# Residue replacements in a nanobody against acyl carrier protein

The target was the acyl carrier protein from Alteromonadales.

Target sequence: MPAQQTLIEAFAVALEIEPQEVVDSLTYSEHPKWDSTAHMILVAQLEADFDVMFEIDDIIDMSSVKKAKEILTKYQPSLSFDG

Starting nanobody, numbered sequentially along the chain: QVQLVESGGGLVQAGGSLRLSCAVSGRTDSVSLAGWFRQAPGKEREFVATILWSADLTLYADSVKGRFTISRDTAKNMVFLQMNSLKIEDTALYYCAVSLSRRVALSKILENFAYWGQGTQVTVSS

All structures and binding effects were predicted by computation; none was measured experimentally.

## Round 1: R103N

The binder's R103, in CDR3, was replaced by asparagine. The arginine had lain against target M53, F54 and E55, forming a salt bridge with E55 and a hydrogen bond to the M53 backbone. The modelled interaction became much weaker, and the starting design remained the running best. No reliable pose emerged, probably because a short, neutral amide offered neither the reach nor the charge of arginine.

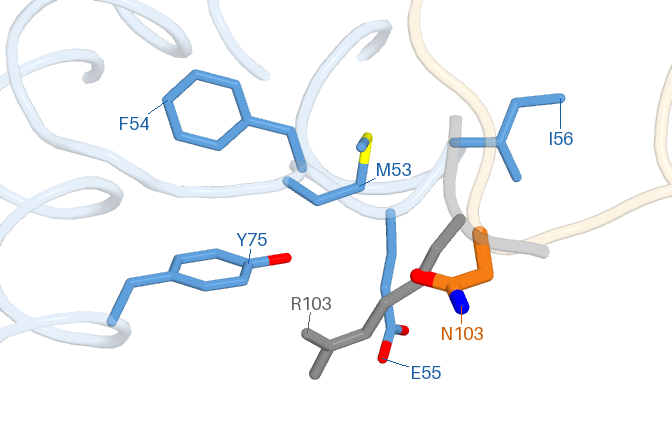
R103N beside target M53, F54, E55, I56 and Y75, with the old side chain gray, the new one orange and target residues blue. Dashes in these pictures mark polar contacts in a single prediction; the text goes by what most predictions agree on, which may be fewer bonds.

## Round 2: L106Y

Tyrosine replaced L106 of CDR3, which had rested on target M40, V43 and A44 while its backbone hydrogen-bonded to E47. The modelled interface deteriorated sharply. The binder could not be placed with confidence, suggesting that this helical surface had little room for a large ring with a polar tip.

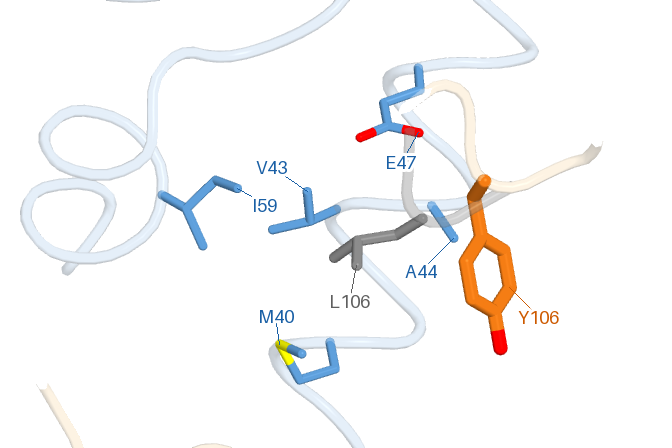
L106Y overlaid on the earlier pose, with target M40, V43, A44, E47 and I59.

## Round 3: L59R, R103H and L106Y

This round combined L59R in CDR2 with R103H and L106Y. Both leucines had touched target M40, and the arginine had paired with target E55. A far weaker modelled interaction resulted, with no dependable pose. L106Y had been damaging alone and may have sufficed, so the effects of the other replacements remained unknown.

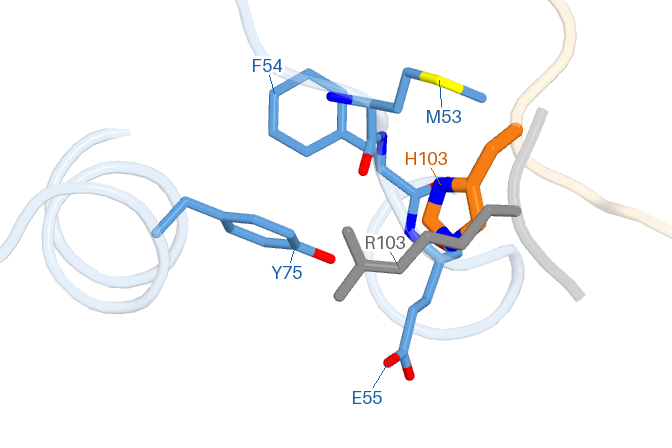
R103H overlaid on the earlier pose, with target M53, F54, E55 and Y75.

## Round 4: S101G

S101 of CDR3, which only grazed target I56, became glycine. The modelled interaction was essentially unchanged, and the replacement was not retained. Glycine made the same marginal contact, although binder L52 lost its packing against target M40 and I59. The serine side chain apparently contributed little.

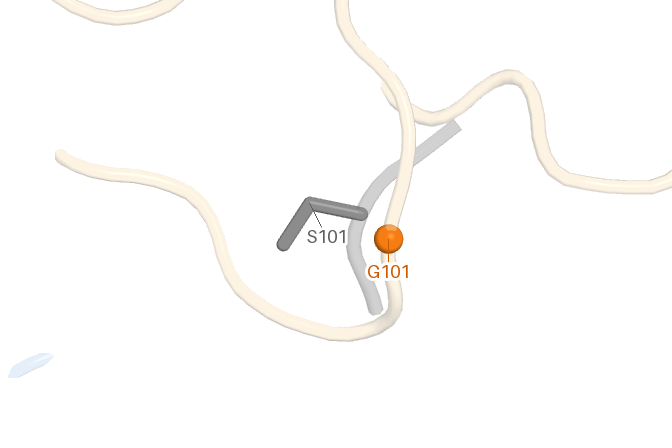
S101G, with no target residue near enough to be drawn.

## Round 5: V104R

Arginine replaced V104 of CDR3, which had leaned on target I56 and shared a backbone hydrogen bond with target F54. The modelled interface deteriorated severely.

R104 made neither contact and merely brushed target M53. Binder R103 lost its salt bridge, while binder R102 exchanged its backbone bond with target I56 for bonds to E47 and F54. The long, charged side chain probably could not occupy the valine's nonpolar site, forcing the loop to sit differently.

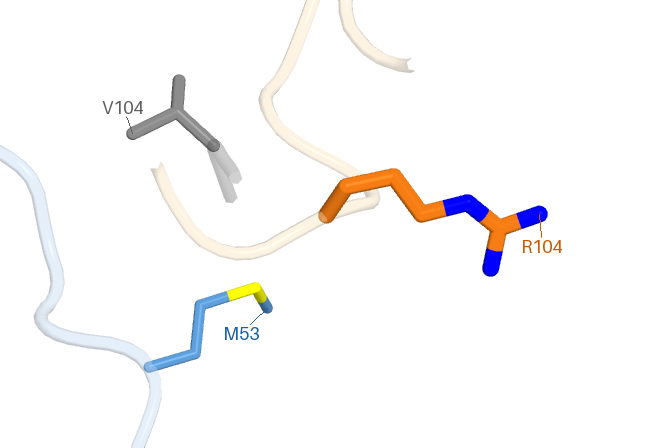
V104R near target M53, with the old binder overlaid on the new pose.

## Round 6: T50F, S101I and V104R

T50F in CDR2 was combined with S101I and V104R. T50 and S101 had lightly touched target M40 and I56, respectively, whereas V104 had engaged target F54 and I56. The modelled interaction weakened greatly, leaving no credible pose. V104R offered a likely explanation, although the added bulk at the other positions could have contributed.

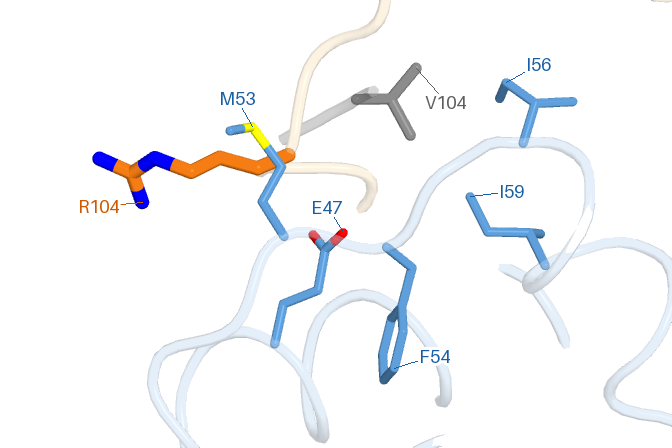
V104R with target E47, M53, F54, I56 and I59.

## Round 7: L52I

L52 of CDR2, which sat against the hydrophobic target residues M40, I56 and I59, became isoleucine. The modelled interface improved, and this variant became the running best. I52 touched the same residues, so the contacts alone did not explain the gain. Branching nearer the backbone may have given a closer fit.

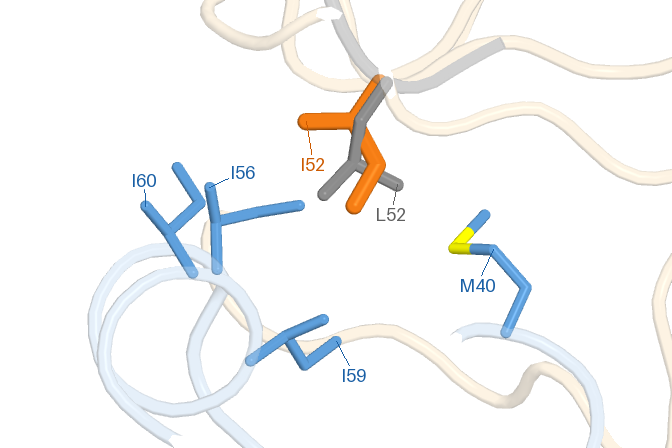
L52I with target M40, I56, I59 and I60.

## Round 8: I52M

Methionine next replaced the binder's new I52, which contacted target M40, I56 and I59. The modelled interaction was much weaker, and isoleucine stayed. M52 nevertheless kept all those partners. Hydrophobicity alone therefore seemed insufficient, and a flexible, unbranched chain may have filled the site less snugly.

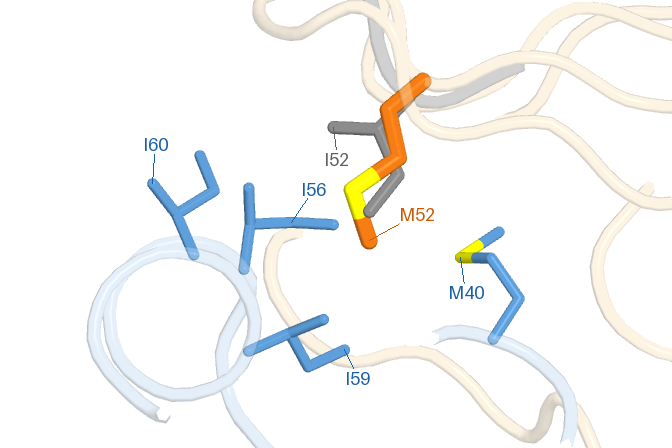
I52M with target M40, I56, I59 and I60.

## Round 9: L33T, L59D and A105V

L33T, L59D and A105V altered all three CDRs. Binder L59 had covered target M40 and I41, while L33 had only skimmed target I56, and A105 target E47 and M53. The modelled interface deteriorated heavily, and no trustworthy pose was found. Placing a carboxylate against nonpolar residues was a plausible cause, but L59D was not tested alone.

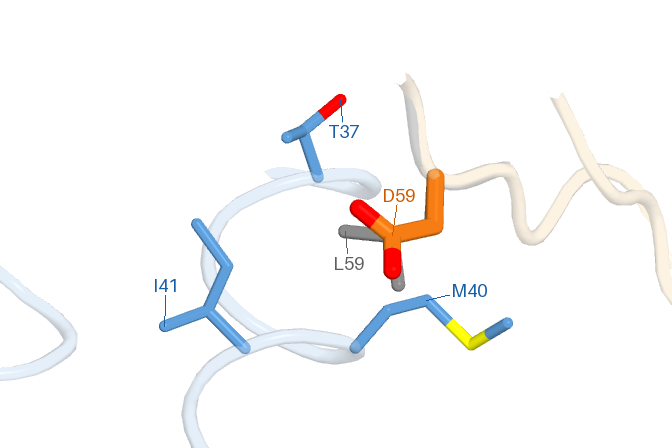
L59D overlaid on the earlier pose, with target T37, M40 and I41.

## Round 10: V104A

Binder V104, the partner of target F54 and I56, was shortened to alanine. This weakened the modelled interaction. A104 preserved the backbone bond to F54 but no longer packed against I56. Binder R103 also lost its packing with F54, and binder S107 a hydrogen bond to target E47. The valine's methyl groups probably both covered I56 and steadied the loop.

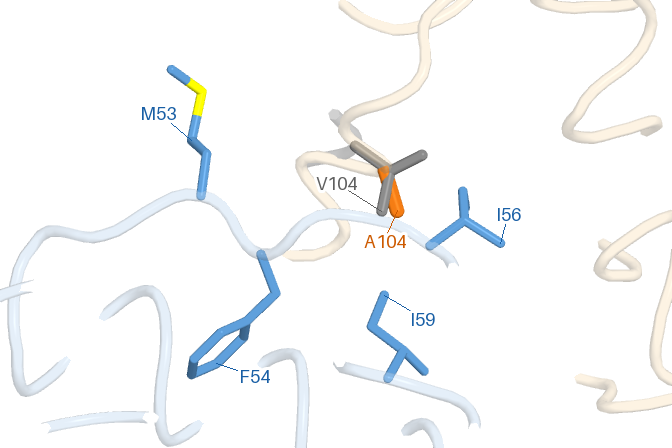
V104A with target M53, F54, I56 and I59.

## Round 11: L59I

Isoleucine replaced binder L59, which lay across target M40 and I41. A large deterioration of the modelled interface followed. The new side chain retained M40 but lost I41, perhaps because its branch sat too near the backbone. The exchange that had helped at binder position 52 thus did not transfer to this site.

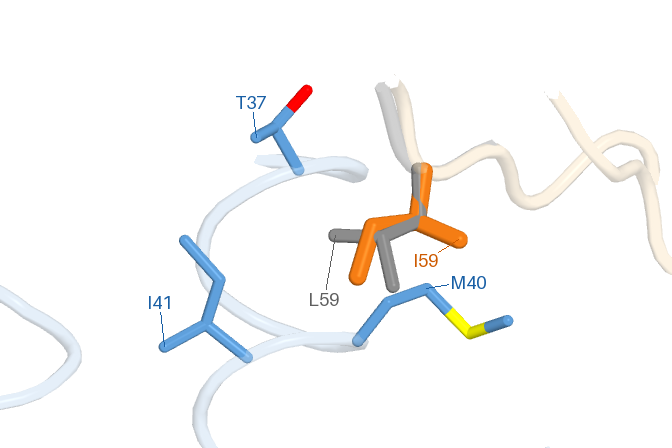
L59I with target T37, M40 and I41.

## Round 12: A105S

A105 of CDR3, in only glancing contact with target E47 and M53, became serine. The modelled interaction grew stronger, and A105S joined L52I in the running best. S105 formed a hydrogen bond to E47. The gain likely came from adding a hydroxyl beside the carboxylate with very little extra bulk.

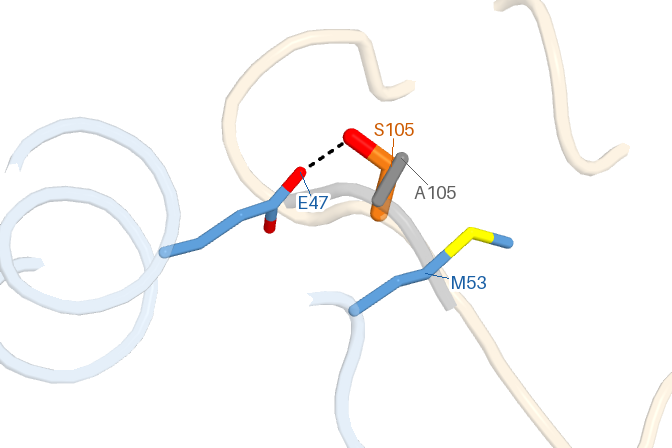
A105S with target E47 and M53.

## Round 13: I52L, V104A and S105G

I52L, V104A and S105G were introduced together. I52 had by now reached target I60 as well as M40, I56 and I59; V104 had held target F54 and I56, and S105 target E47. The modelled interface deteriorated markedly.

L52 missed I60, G105 could not supply the hydroxyl, and A104 lost even its backbone bond. Binder R102 also shifted from I56 toward E47. Undoing both earlier gains while trimming the valine probably unsettled CDR3, though the individual effects were not separable.

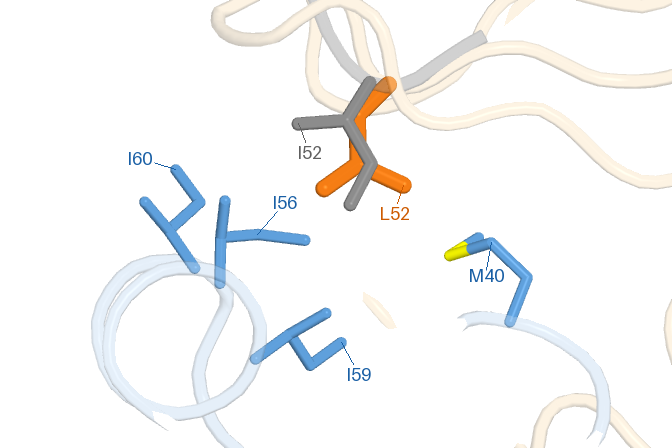
I52L with target M40, I56, I59 and I60.

## Round 14: S105G, S107A and A114D

CDR3 received S105G, S107A and A114D. Both serines had hydrogen-bonded to target E47, whereas A114 had no persistent target contact. The modelled interaction came out weaker than that of the running best.

A107 kept its backbone bond to E47 and touched target A48, but both hydroxyl bonds disappeared, along with some CDR2 contacts. Poorer pairing with E47 was a reasonable explanation, although no replacement was isolated.

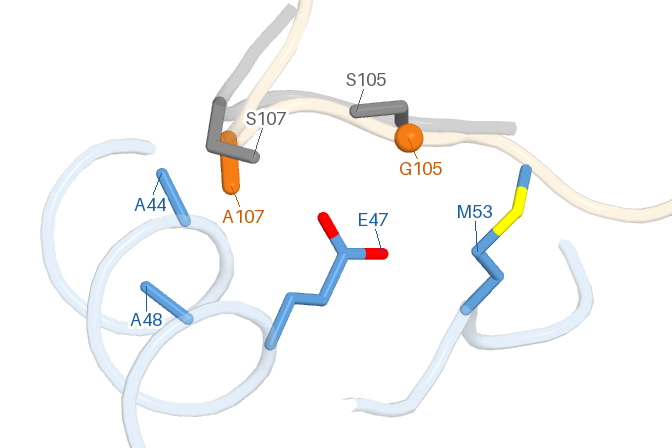
S107A and S105G with target A44, E47, A48 and M53.

## Round 15: L33F

Phenylalanine replaced L33 of CDR1, which in the running best rested against target I56. The modelled interaction weakened substantially. F33 still met I56, but binder I52, T58 and L59 lost contacts with target I59, T37 and I41, respectively. The larger ring may have nudged CDR2 out of position.

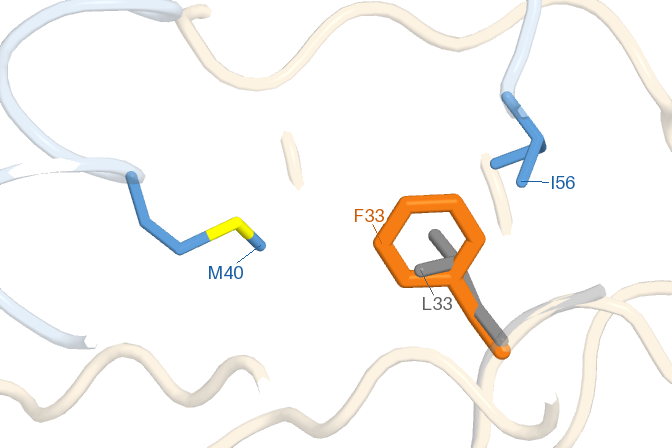
L33F with target M40 and I56.

## Round 16: D29S, S107N and L110I

D29S in CDR1 accompanied S107N and L110I in CDR3. Of the original residues, only S107 had consistently contacted the target, through hydrogen bonds to E47. The modelled interface improved, and all three replacements entered the running best.

N107 hydrogen-bonded to target E47 and the A44 backbone and packed against both residues, although binder L59 lost its packing with target I41, and binder R103 with target M53. S29 and I110 made no lasting target contact. The amide's longer reach could explain the gain, but indirect effects of the other replacements could not be excluded.

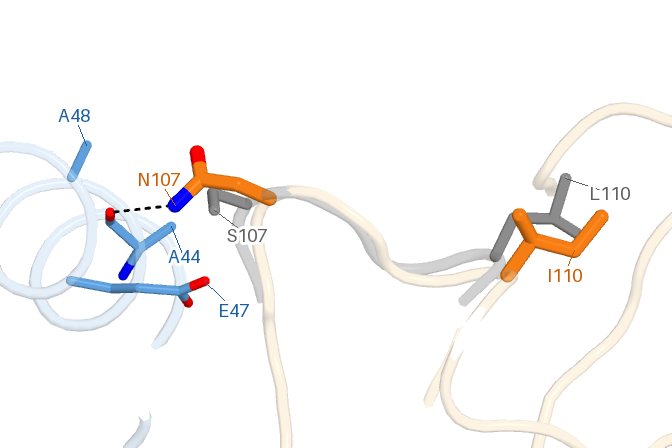
S107N and L110I with target A44, E47 and A48.

## Round 17: S32A, L57A and R103Y

The replacements were S32A in CDR1, L57A in CDR2 and R103Y. S32 had touched target I56, and L57 had spanned target S36, H39, M40 and I60. R103 had lain along target F54 and Y75 and paired with E55. The modelled interaction became far weaker, and the binder's placement was uncertain. Losing both a broad nonpolar contact and a salt bridge was the probable cause.

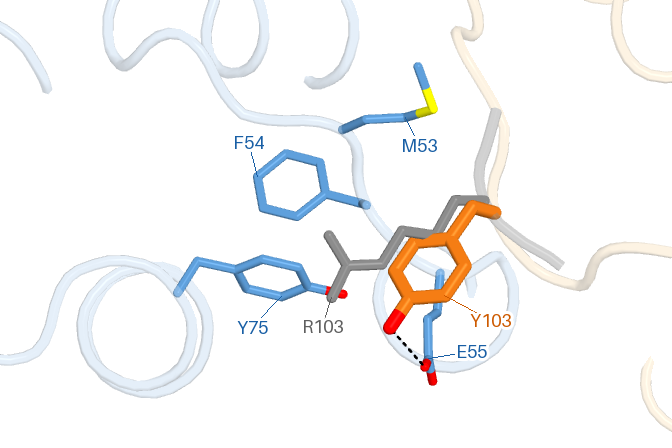
R103Y with target M53, F54, E55 and Y75.

## Round 18: S32A, T58P and L106E

S32A was combined with T58P in CDR2 and L106E. S32 had contacted target I56, T58 had hydrogen-bonded to target S36, and L106 had covered target M40, V43 and A44. The modelled interface deteriorated drastically, with no convincing pose. Proline removed the backbone NH and the hydroxyl, while glutamate brought charge to a nonpolar patch near target E47; either could have been responsible.

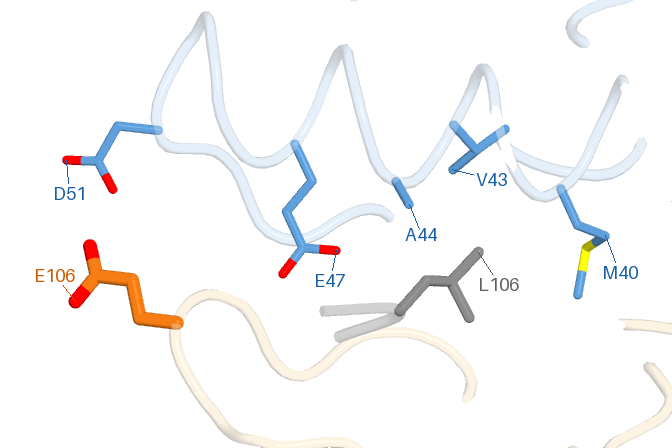
L106E overlaid on the earlier pose, with target M40, V43, A44, E47 and D51.

## The resulting design and the target's preferences

The best design overall came from round 16 and carried D29S, L52I, A105S, S107N and L110I. Its interface was confidently predicted, and its modelled interaction was much stronger than that of the starting nanobody.

Final sequence: QVQLVESGGGLVQAGGSLRLSCAVSGRTSSVSLAGWFRQAPGKEREFVATIIWSADLTLYADSVKGRFTISRDTAKNMVFLQMNSLKIEDTALYYCAVSLSRRVSLNKIIENFAYWGQGTQVTVSS

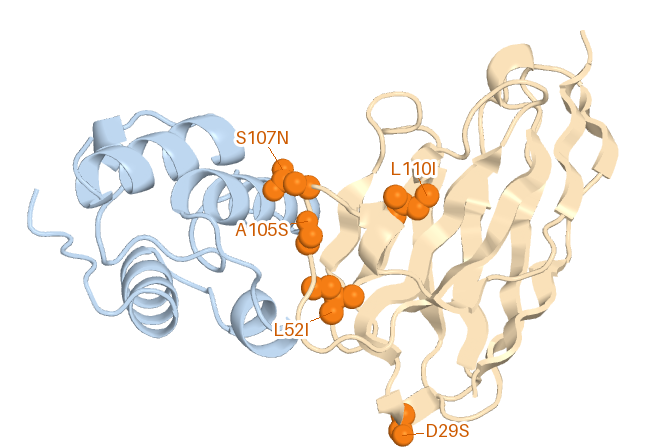
The final complex, with the target pale blue, the binder pale orange and side chains that differ from the start as orange spheres.

The predictions favored closely fitted aliphatic side chains over the target's hydrophobic surface around M40 and I56: isoleucine at binder position 52, valine at 104, and leucine at 33, 59 and 106. Binder L57 also covered this surface, although it was never varied alone.

Around that core, they favored arginine at binder position 103 opposite target E55, and compact hydrogen-bond donors beside target E47, namely serine at 105 and, less certainly, asparagine at 107. The best design also preserved the backbone bonds from binder R102 and V104 to target I56 and F54, and from binder D56 and T58 to target S36.

The predictions disfavored aromatic rings at binder positions 33 and 106, charges facing the nonpolar surface, and shortening of R103 or V104. Even conservative replacements such as I52M and L59I were costly in the models, so this target appeared to demand a matching shape as well as matching chemistry.